# Mutating a minibinder against a Mog1p/PsbP-like protein

The target is a Mog1p/PsbP-like protein from Ustilaginomycotina.

Target sequence: MSETRDLFGGAITAQFPTGFLDASQLRQVPDNQEVLIRNDSDVSCIIEVLQLATEEGAGQDLDKAIRFHFGSLAHDNSASSSNIESVRHLEPAPSTVQHEEPAPTPRPSLLVGTQVIKKFGKATEPDDLVRIRLALWRLEGKSVDLVMSLNEPLPRGTAAEAAPSADLDAAFEQAAASLKIRDWSLFA

Starting binder: MLSYSGFRSEYARQLFLAFRLLMYLRELKANGEEIDEEEIREEFEDLDDETFDQVLSFFRRQLR

This is the structural model for those sequences.
């Protein structure tokens, strides 16, 4: 079952399955983030408004841009290793009367990968294997990258990597495909 | 609970601890165990008190 969620005061909307808690109910989040967490697990979804990345050719190449963001995340997570499983770019929806306001939401690039991460950077902690689904909307006219990540910590042990969650795959694709910018003034 | 600043930012760390506390409270409830606020606050000493109070309040509202 899915619902339309208001993000950033309703300036952005997306379809999410029920059962995600808005983290601002537990703690104030930075103004450039929306953080959702599943009520029954450590699965999280973070939507972030970031400056447009231009490093390493990202400014001119969608494939390089989303790979750059995944690598930047691995660096910020102090990942001991990372792996990109797939990258794809959603096709634009068929045109309608496209001069209308607000301007159409661009179609995102999508990435699926894994990172091996020590929580809080503590060298004494066992590594977590985390499956990360990443979506990137490039808003060049505003010099913004909008980034959504769905973070799925996998259970430690022998079979953790063998049990991908098909419901999380579907949830992420639905959220990414349905995301709509309702109010472009969010991006100053 | 991950982002660009996931496990490394103090902000994201506080969010992670907040969710760990919530999951811990739910586990105690599921096991029929007593919720001793002072003992739990000591176990979660790295979580700021304002956030701790907010998580506990949220958990108690969900029990109604």
């Amino acid at each position: 079952m899915s619902e339309t969620r208001d993000l950033f005061g309703g300036a952005i909307t997306a379809q999410f399955p029920t059962g995600f808690l808005d983290a601002s109910q537990l703690r104030q989040v930075p103004d450039n983030q929306e953080v959702l967490i599943r009520n029954d697990s450590d699965v999280s979804c973070i939507i972030e408004v970031l400056q447009l990345a231009t490093e390493e050719g990202a400014g001119q190449d969608l494939d390089k841009a989303i790979r750059f963001h995944f690598g930047s995340l691995a660096h910020d997570n102090s990942a001991s290793s990372s792996n990109i499983e797939s990258v794809r770019h959603l096709e634009p929806a068929p045109s309608t009367v496209q001069h209308e306001e607000p301007a159409p939401t661009p179609r995102p690039s999508l990435l699926v990968g894994t990172q091996v991460i020590k929580k809080f950077g503590k060298a004494t902690e066992p590594d977590d294997l985390v499956r990360i689904r990443l979506a990137l909307w490039r808003l060049e006219g505003k010099s913004v990258d909008l980034v959504m990540s769905l973070n799925e910590p996998l259970p430690r042990g022998t079979a953790a990597e063998a049990a991908p969650s098909a419901d999380l795959d579907a949830a992420f694709e639905q959220a990414a495909a349905s995301l709509k910018i309702r109010d472009w003034s969010l991006f100053a | 609970m991950l982002s660009y600043s996931g496990f490394r930012s103090e902000y994201a760390r506080q969010l992670f601890l907040a969710f760990r506390l919530l999951m811990y409270l739910r586990e105690l409830k599921a096991n029929g165990e007593e919720i001793d606020e002072e003992e739990i606050r000591e176990e979660f000493e790295d979580l700021d008190d304002e956030t701790f109070d907010q998580v506990l309040s949220f958990f108690r509202r969900q029990l109604r």

All structures and binding outcomes here are computed predictions, not measurements.

## Round 1: Tyr11Phe and Arg13Asp

Following Tyr11Phe and Arg13Asp, predicted binding stays about as strong as before. These first-helix mutations remove a hydroxyl and reverse a charge. Neither version docks reliably, and the starting binder remains the parent, the best design so far.

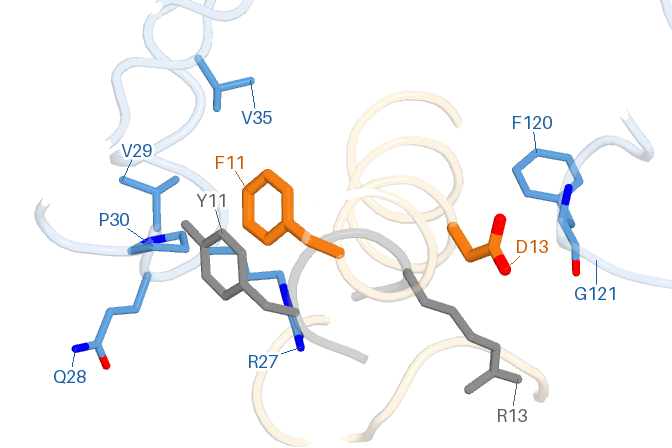
Tyr11Phe and Arg13Asp with target Arg27, Val35 and Phe120 (old side chains gray, new ones orange, target residues blue). Here and below, any dashes link polar atoms that lie close in one sampled model; a bond that most other predictions lack is treated as absent in the text.

## Round 2: Arg8Gln, Tyr11Phe and Arg20Leu

Arg8Gln, Tyr11Phe and Arg20Leu yield a binder predicted to roughly match the parent. Removing positive charges from the opening loop and first helix still gives no dependable placement, and the parent stays.

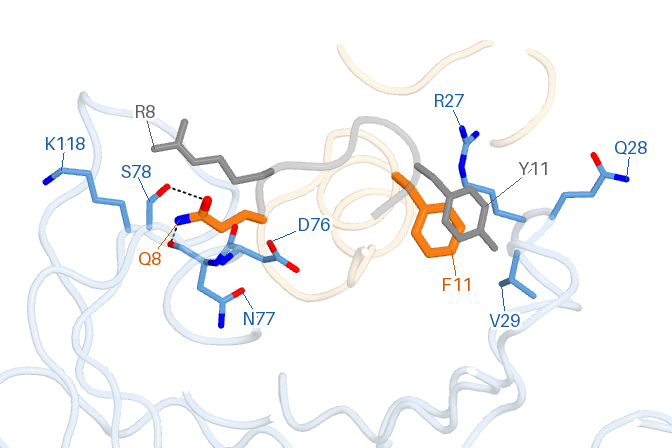
Tyr11Phe and Arg8Gln with target Arg27, Asp76 and Asn77.

## Round 3: Tyr4Asp and Gln54Arg

Tyr4Asp and Gln54Arg leave the modelled hold looser. The opening loop trades a ring for an acid, and the third helix gains a positive charge. With docking still uncertain, contacts cannot explain the loss. Both are dropped.

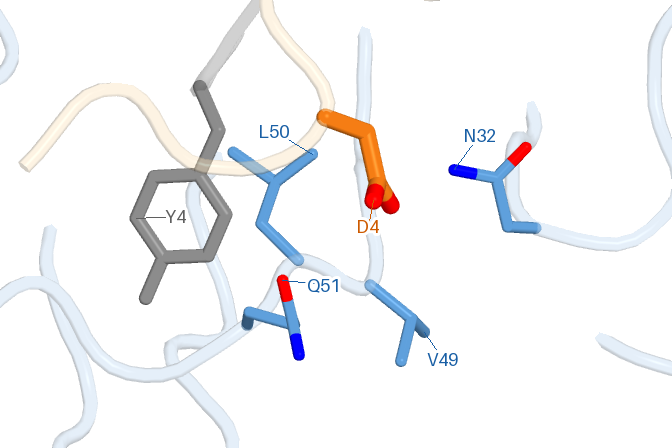
Tyr4Asp with target Asn32, Val49 and Leu50, the old binder overlaid on the new pose.

## Round 4: Phe19Arg and Asp53Glu

With Phe19Arg and Asp53Glu, expected binding persists largely unchanged. A defined pose does emerge: Arg19, in the first helix, lies against target Ile37, hydrogen-bonds to the backbone of Arg38 and Ser41, and forms a salt bridge with Asp42. Glu53, in the third helix, finds no lasting partner. Neither mutation is kept.

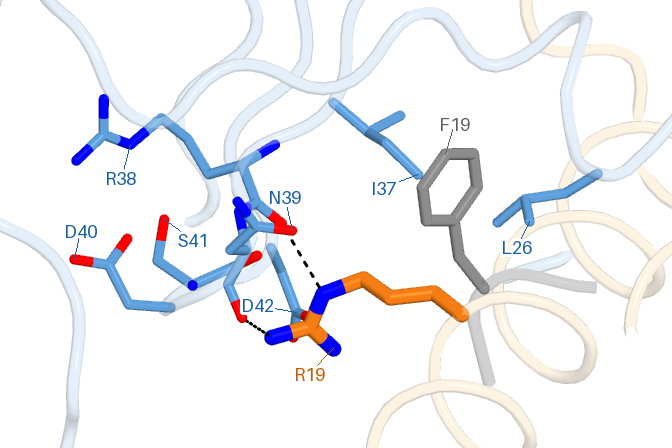
Phe19Arg with target Ile37, Arg38, Ser41 and Asp42.

## Round 5: Phe16Lys, Phe19Arg and Glu45Pro

Following Phe16Lys, Phe19Arg and Glu45Pro, the binder is predicted to bind much as before. Two first-helix rings become cations and a loop gains a rigid proline. The placement is uncertain, so Arg19 does not guarantee docking. The parent stays.

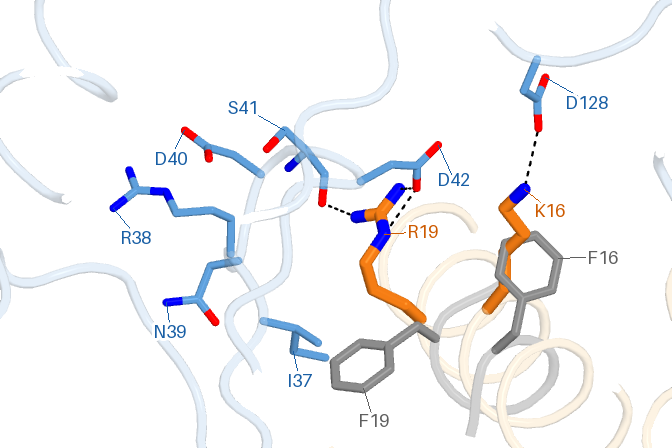
Phe19Arg and Phe16Lys with target Ile37, Asp42 and Asp128.

## Round 6: Tyr11Asp and Phe19Arg

Tyr11Asp and Phe19Arg yield a tighter predicted binder. Where the parent has no settled pose, Asp11 forms a salt bridge with target Arg27. Arg19 rests against target Ile37, bonds to the Ser41 backbone and pairs with Asp42.

Since Arg19 brings no gain in rounds 4 and 5, having complementary charges at two points along the helix may be what fixes its position. This variant becomes the parent.

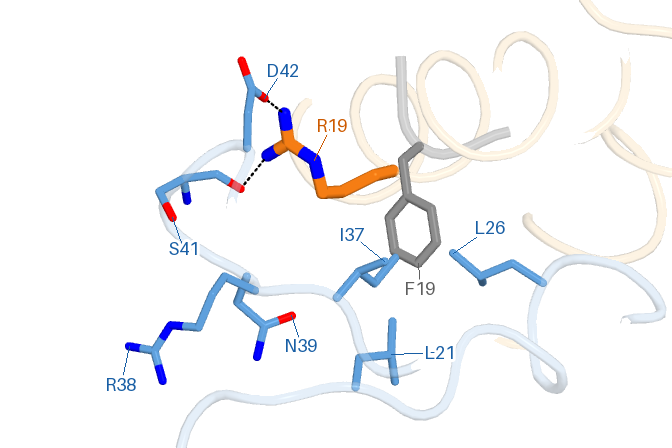
Phe19Arg with target Ile37, Ser41 and Asp42.

## Round 7: Gln54Arg and Phe58Tyr

Gln54Arg and Phe58Tyr tighten the computed hold. In the third helix, Gln54 hydrogen-bonds to the backbone of target Ser24 and Gln25 and touches Gln25 and Leu26. Arg54 keeps the Ser24 bond and stretches along Leu26, Arg27 and Gln28. Tyr58, like the phenylalanine, covers target Leu21, Gln25 and Leu26.

Arginine's reach may help in this docked parent, although it accompanies a loss in round 3 and is not tested alone. Both mutations carry forward.

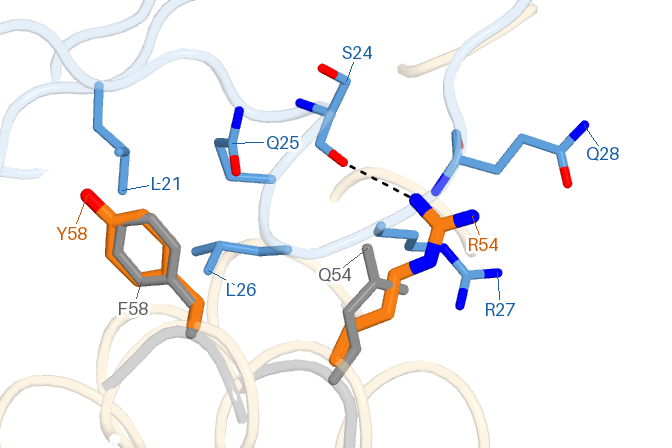
Gln54Arg and Phe58Tyr with target Leu21 and Ser24 through Gln28.

## Round 8: Leu15Val, Arg19Leu and Arg61Val

For Leu15Val, Arg19Leu and Arg61Val, predicted binding holds about steady. The binder adopts a different pose, and first-helix position 15 moves from target Ala23 and Leu26 to Arg27, Val29 and Val35. Leu19 gives up the salt bridge to target Asp42 and only grazes a mostly hydrophobic patch. Val61, in the third helix, loses the hydrogen bond to target Gln25. The new arrangement may offset these losses, but the parent stays.

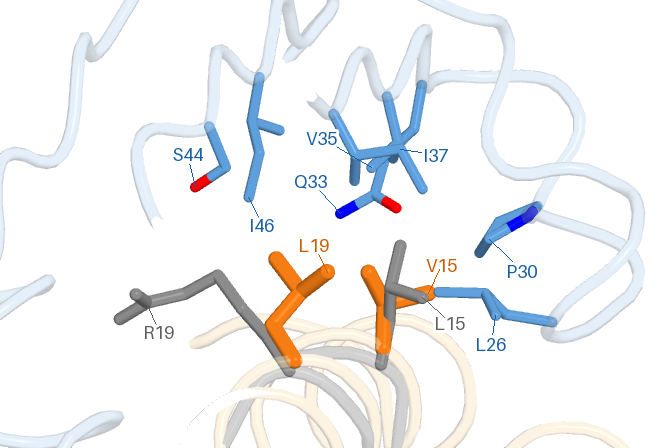
Arg19Leu and Leu15Val with target Leu26, Val35 and Ile37, the old binder overlaid on the new pose.

## Round 9: Leu15Val and Arg54Asn

Following Leu15Val and Arg54Asn, the binder is expected to bind far more weakly. The pose shifts, taking Val15 to target Arg27 and Val35. Asn54 retains only target Leu26, losing the Ser24 bond and the reach to Arg27 and Gln28. Since round 8 tolerates Val15, albeit in another pose, shortening residue 54 is the likelier cause. Both are discarded.

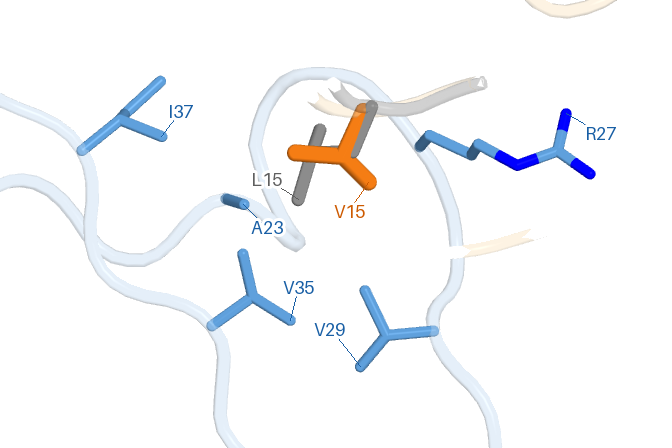
Leu15Val with target Ala23, Arg27 and Val35, the old binder overlaid on the new pose.

## Round 10: Gln14Arg, Arg26His and Asp48Leu

Gln14Arg, Arg26His and Asp48Leu yield a much looser predicted binder. Reliable docking disappears. In the parent, first-helix Gln14 touches target Arg27 and loop residue Asp48 forms a salt bridge with it, while binder Arg26 only brushes target Asn39. Adding a positive charge beside target Arg27 while removing an acidic partner plausibly spoils that site. None is kept.

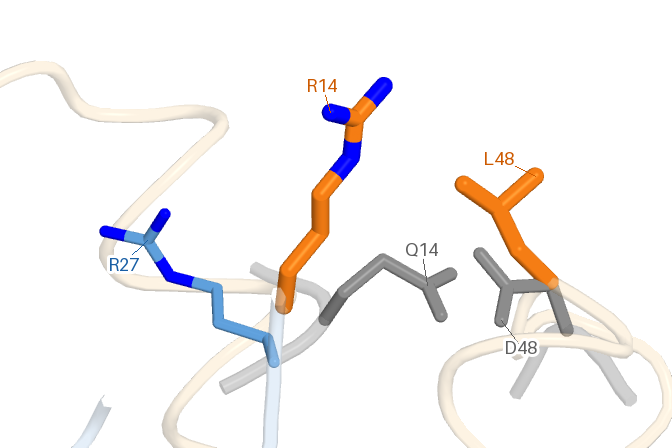
Gln14Arg and Asp48Leu with target Arg27.

## Round 11: Arg8Gly, Thr51Ser and Val55Thr

Arg8Gly, Thr51Ser and Val55Thr leave the modelled hold far tighter. In the third helix, Ser51 preserves threonine's hydrogen bond to target Arg27 and now nestles against it too. Thr55 keeps valine's contact with target Leu26 and adds a bond to its backbone, something valine's side chain cannot do.

In the opening loop, Gly8 skims target Ile117 and Phe120 as well as Asn77 and Gly121, which Arg8 grazes in the parent. As the pose shifts, binder Leu2 reaches target Gln28 and Pro30 and Tyr4 bonds to Arg27, while Phe7 leaves target Val35. Glycine's flexibility may let this loop settle, but the credit is shared. All three enter the new parent.

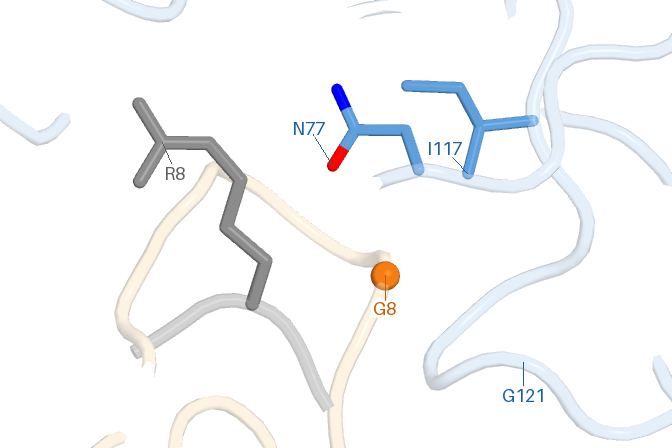
Arg8Gly with target Asn77, Ile117 and Gly121, the old binder overlaid on the new pose.

## Round 12: Gly6Lys, Ala12Met and Arg13Glu

With Gly6Lys, Ala12Met and Arg13Glu, predicted binding barely changes. Lys6 turns a faint loop contact into salt bridges with target Glu48 and Asp76. In the first helix, Met12 moves from target Phe120 to Ser44, and Glu13 stays against Phe120 without arginine's like-charge approach to Lys122.

However, the pose shifts, and binder Phe7 takes up target Arg27, Val29 and Pro30 as Leu2 and Tyr4 lose their round 11 contacts. Gains and losses seem to cancel, and the parent stays.

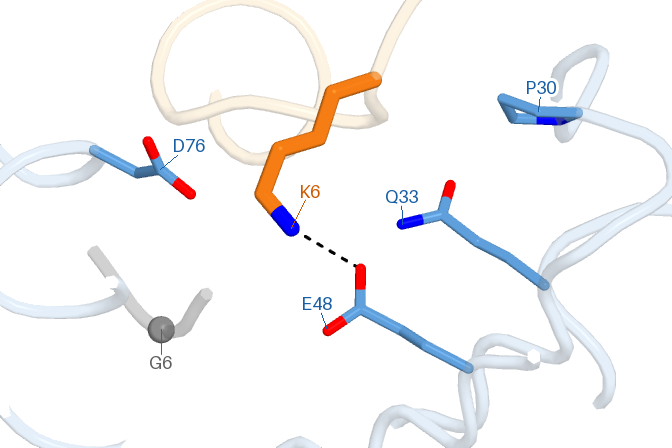
Gly6Lys with target Glu48 and Asp76, the old binder overlaid on the new pose.

## Round 13: Gly6Lys, Ser9Gly and Ala12Met

Following Gly6Lys, Ser9Gly and Ala12Met, expected binding is about as strong as the parent's. Lys6 makes the same salt bridges, loop position 9 still grazes target Phe120, and Met12 stays on that ring. The trade of Leu2 and Tyr4 contacts for Phe7 contacts recurs, again suggesting that the new ion pairs come at a price. None is adopted.

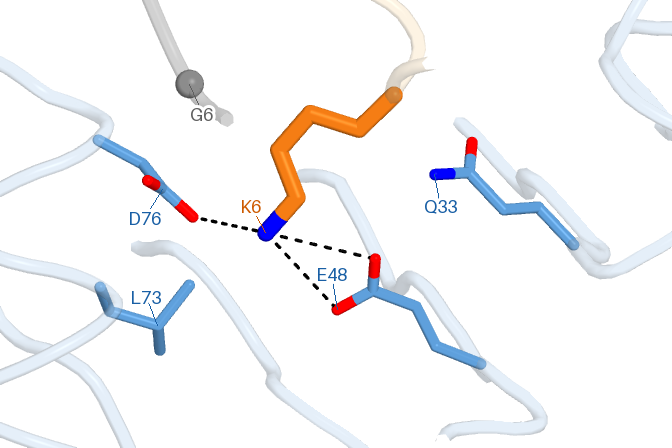
Gly6Lys with target Glu48, Leu73 and Asp76, the old binder overlaid on the new pose.

## Round 14: Arg13Tyr and Ser51Thr

Arg13Tyr and Ser51Thr yield a looser predicted binder. Tyr13 still meets target Phe120 and Lys122, now without charge repulsion, and Thr51 keeps serine's contacts with target Arg27, so local contacts do not explain the decline. Elsewhere, binder Leu2 loses target Gln28 and Tyr4 loses Arg27 and Pro30, perhaps outweighing new contacts at target Asn39 and Ser41. The parent stays.

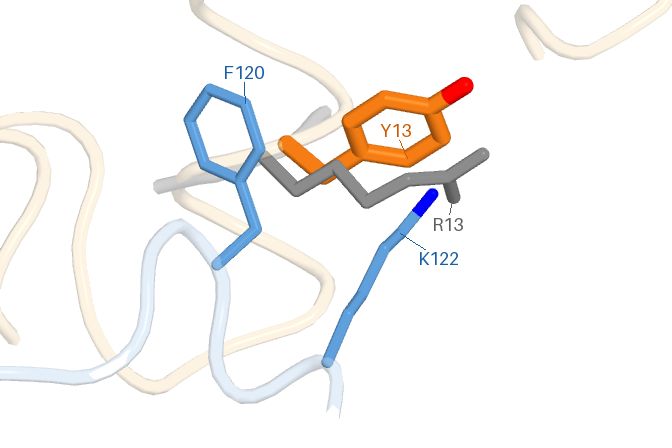
Arg13Tyr with target Phe120 and Lys122.

## Round 15: Gly6Tyr and Arg54His

Gly6Tyr and Arg54His leave the computed hold far looser. Tyr6 leans on target Ile46, which glycine only skims, but binder Leu2 and Tyr4 again lose contacts. His54, like Asn54 earlier, keeps only target Leu26 and loses the Ser24 bond. This fits a need for length at 54, though Tyr6 may contribute. Both are dropped.

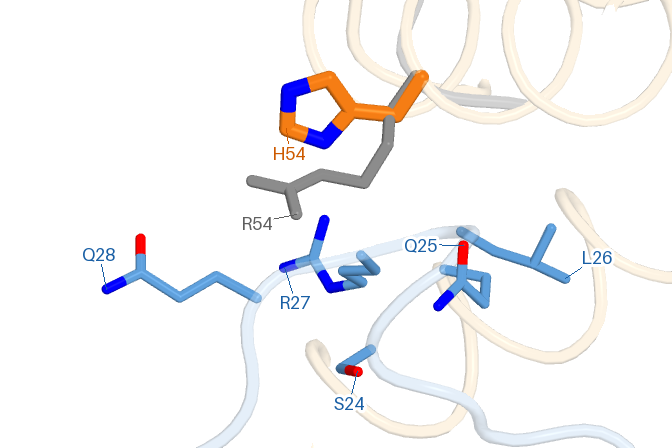
Arg54His with target Ser24 through Gln28.

## Round 16: Gly8Ser and Ser51Phe

For Gly8Ser and Ser51Phe, predicted binding deteriorates sharply. The binder no longer docks consistently. Phenylalanine cannot make serine's hydrogen bond to target Arg27 and may crowd it, while Ser8 may restrict the loop near target Gly121. Either could be responsible, and neither is kept.

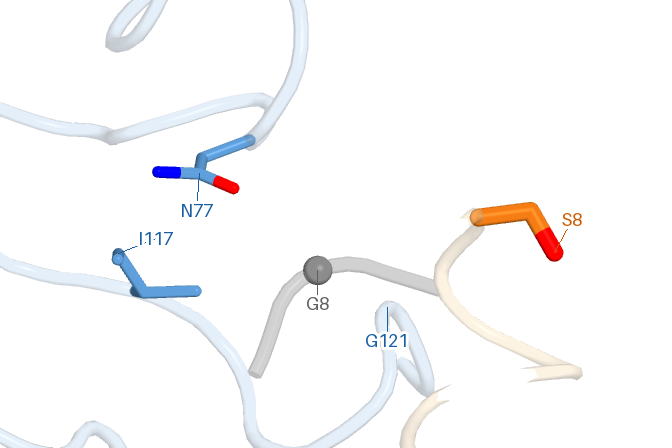
Gly8Ser with target Asn77, Ile117 and Gly121, the variant overlaid on the parent's pose.

## Round 17: Leu15Gly and Tyr58Ile

Following Leu15Gly and Tyr58Ile, the binder is predicted to bind far more weakly. No trustworthy pose remains. Gly15 removes a side chain lying against target Ala23, Arg27 and Ile37 and may destabilize the helix. Ile58 replaces the ring covering target Leu21, Gln25 and Leu26. Lost hydrophobic packing is a plausible cause, and the parent stays.

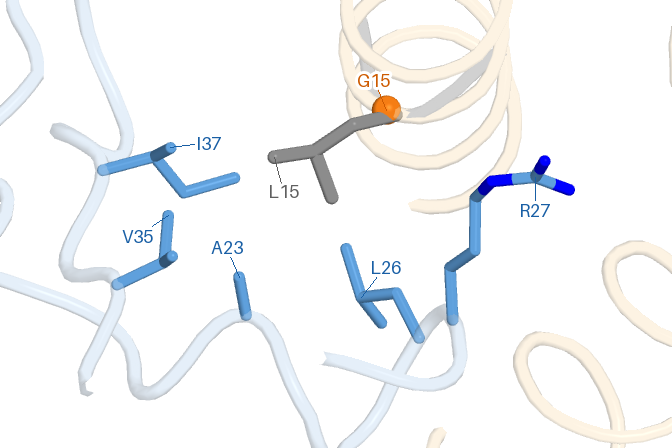
Leu15Gly with target Ala23, Arg27 and Ile37, the variant overlaid on the parent's pose.

## What this target wants from a binder

The best design is the round 11 variant, carrying Arg8Gly, Tyr11Asp, Phe19Arg, Thr51Ser, Gln54Arg, Val55Thr and Phe58Tyr. It docks confidently and is predicted to bind far better than the starting binder.

Final binder: MLSYSGFGSEDARQLFLARRLLMYLRELKANGEEIDEEEIREEFEDLDDESFDRTLSYFRRQLR

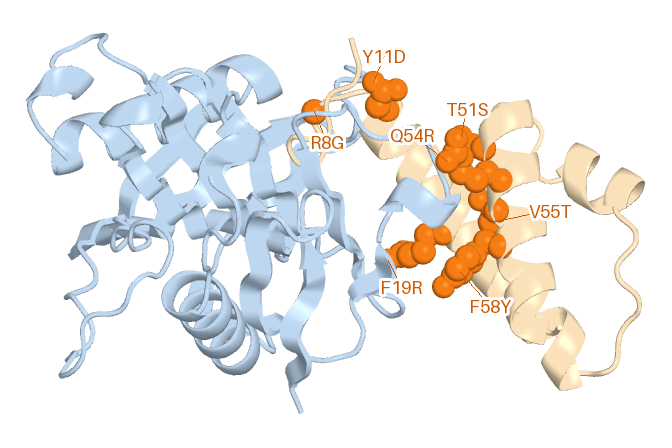
The final complex, with the target pale blue, the binder pale orange and side chains that differ from the start as orange spheres.

The predictions favor surrounding target Arg27 with acids at binder positions 11 and 48 and hydroxyls from Tyr4 and a small residue at 51. Along target Ser24 to Gln28, they favor a long arginine at 54, threonine at 55 and an aromatic ring at 58. In the first helix, a hydrophobic residue at 15 and arginine at 19 suit target Ile37 and Asp42, although another pose tolerates Leu19. The opening loop fares best with glycine at 8, Leu2 and Tyr4 by target Pro30, and Phe7 bonded backbone to backbone with target Phe120.

Because mutations come in groups, these preferences are inferences. The predictions argue against positive charge or bulk beside target Arg27, shorter side chains at 54, and stripping the packing at 15 and 58. Extra salt bridges bring no predicted gain when they displace existing contacts.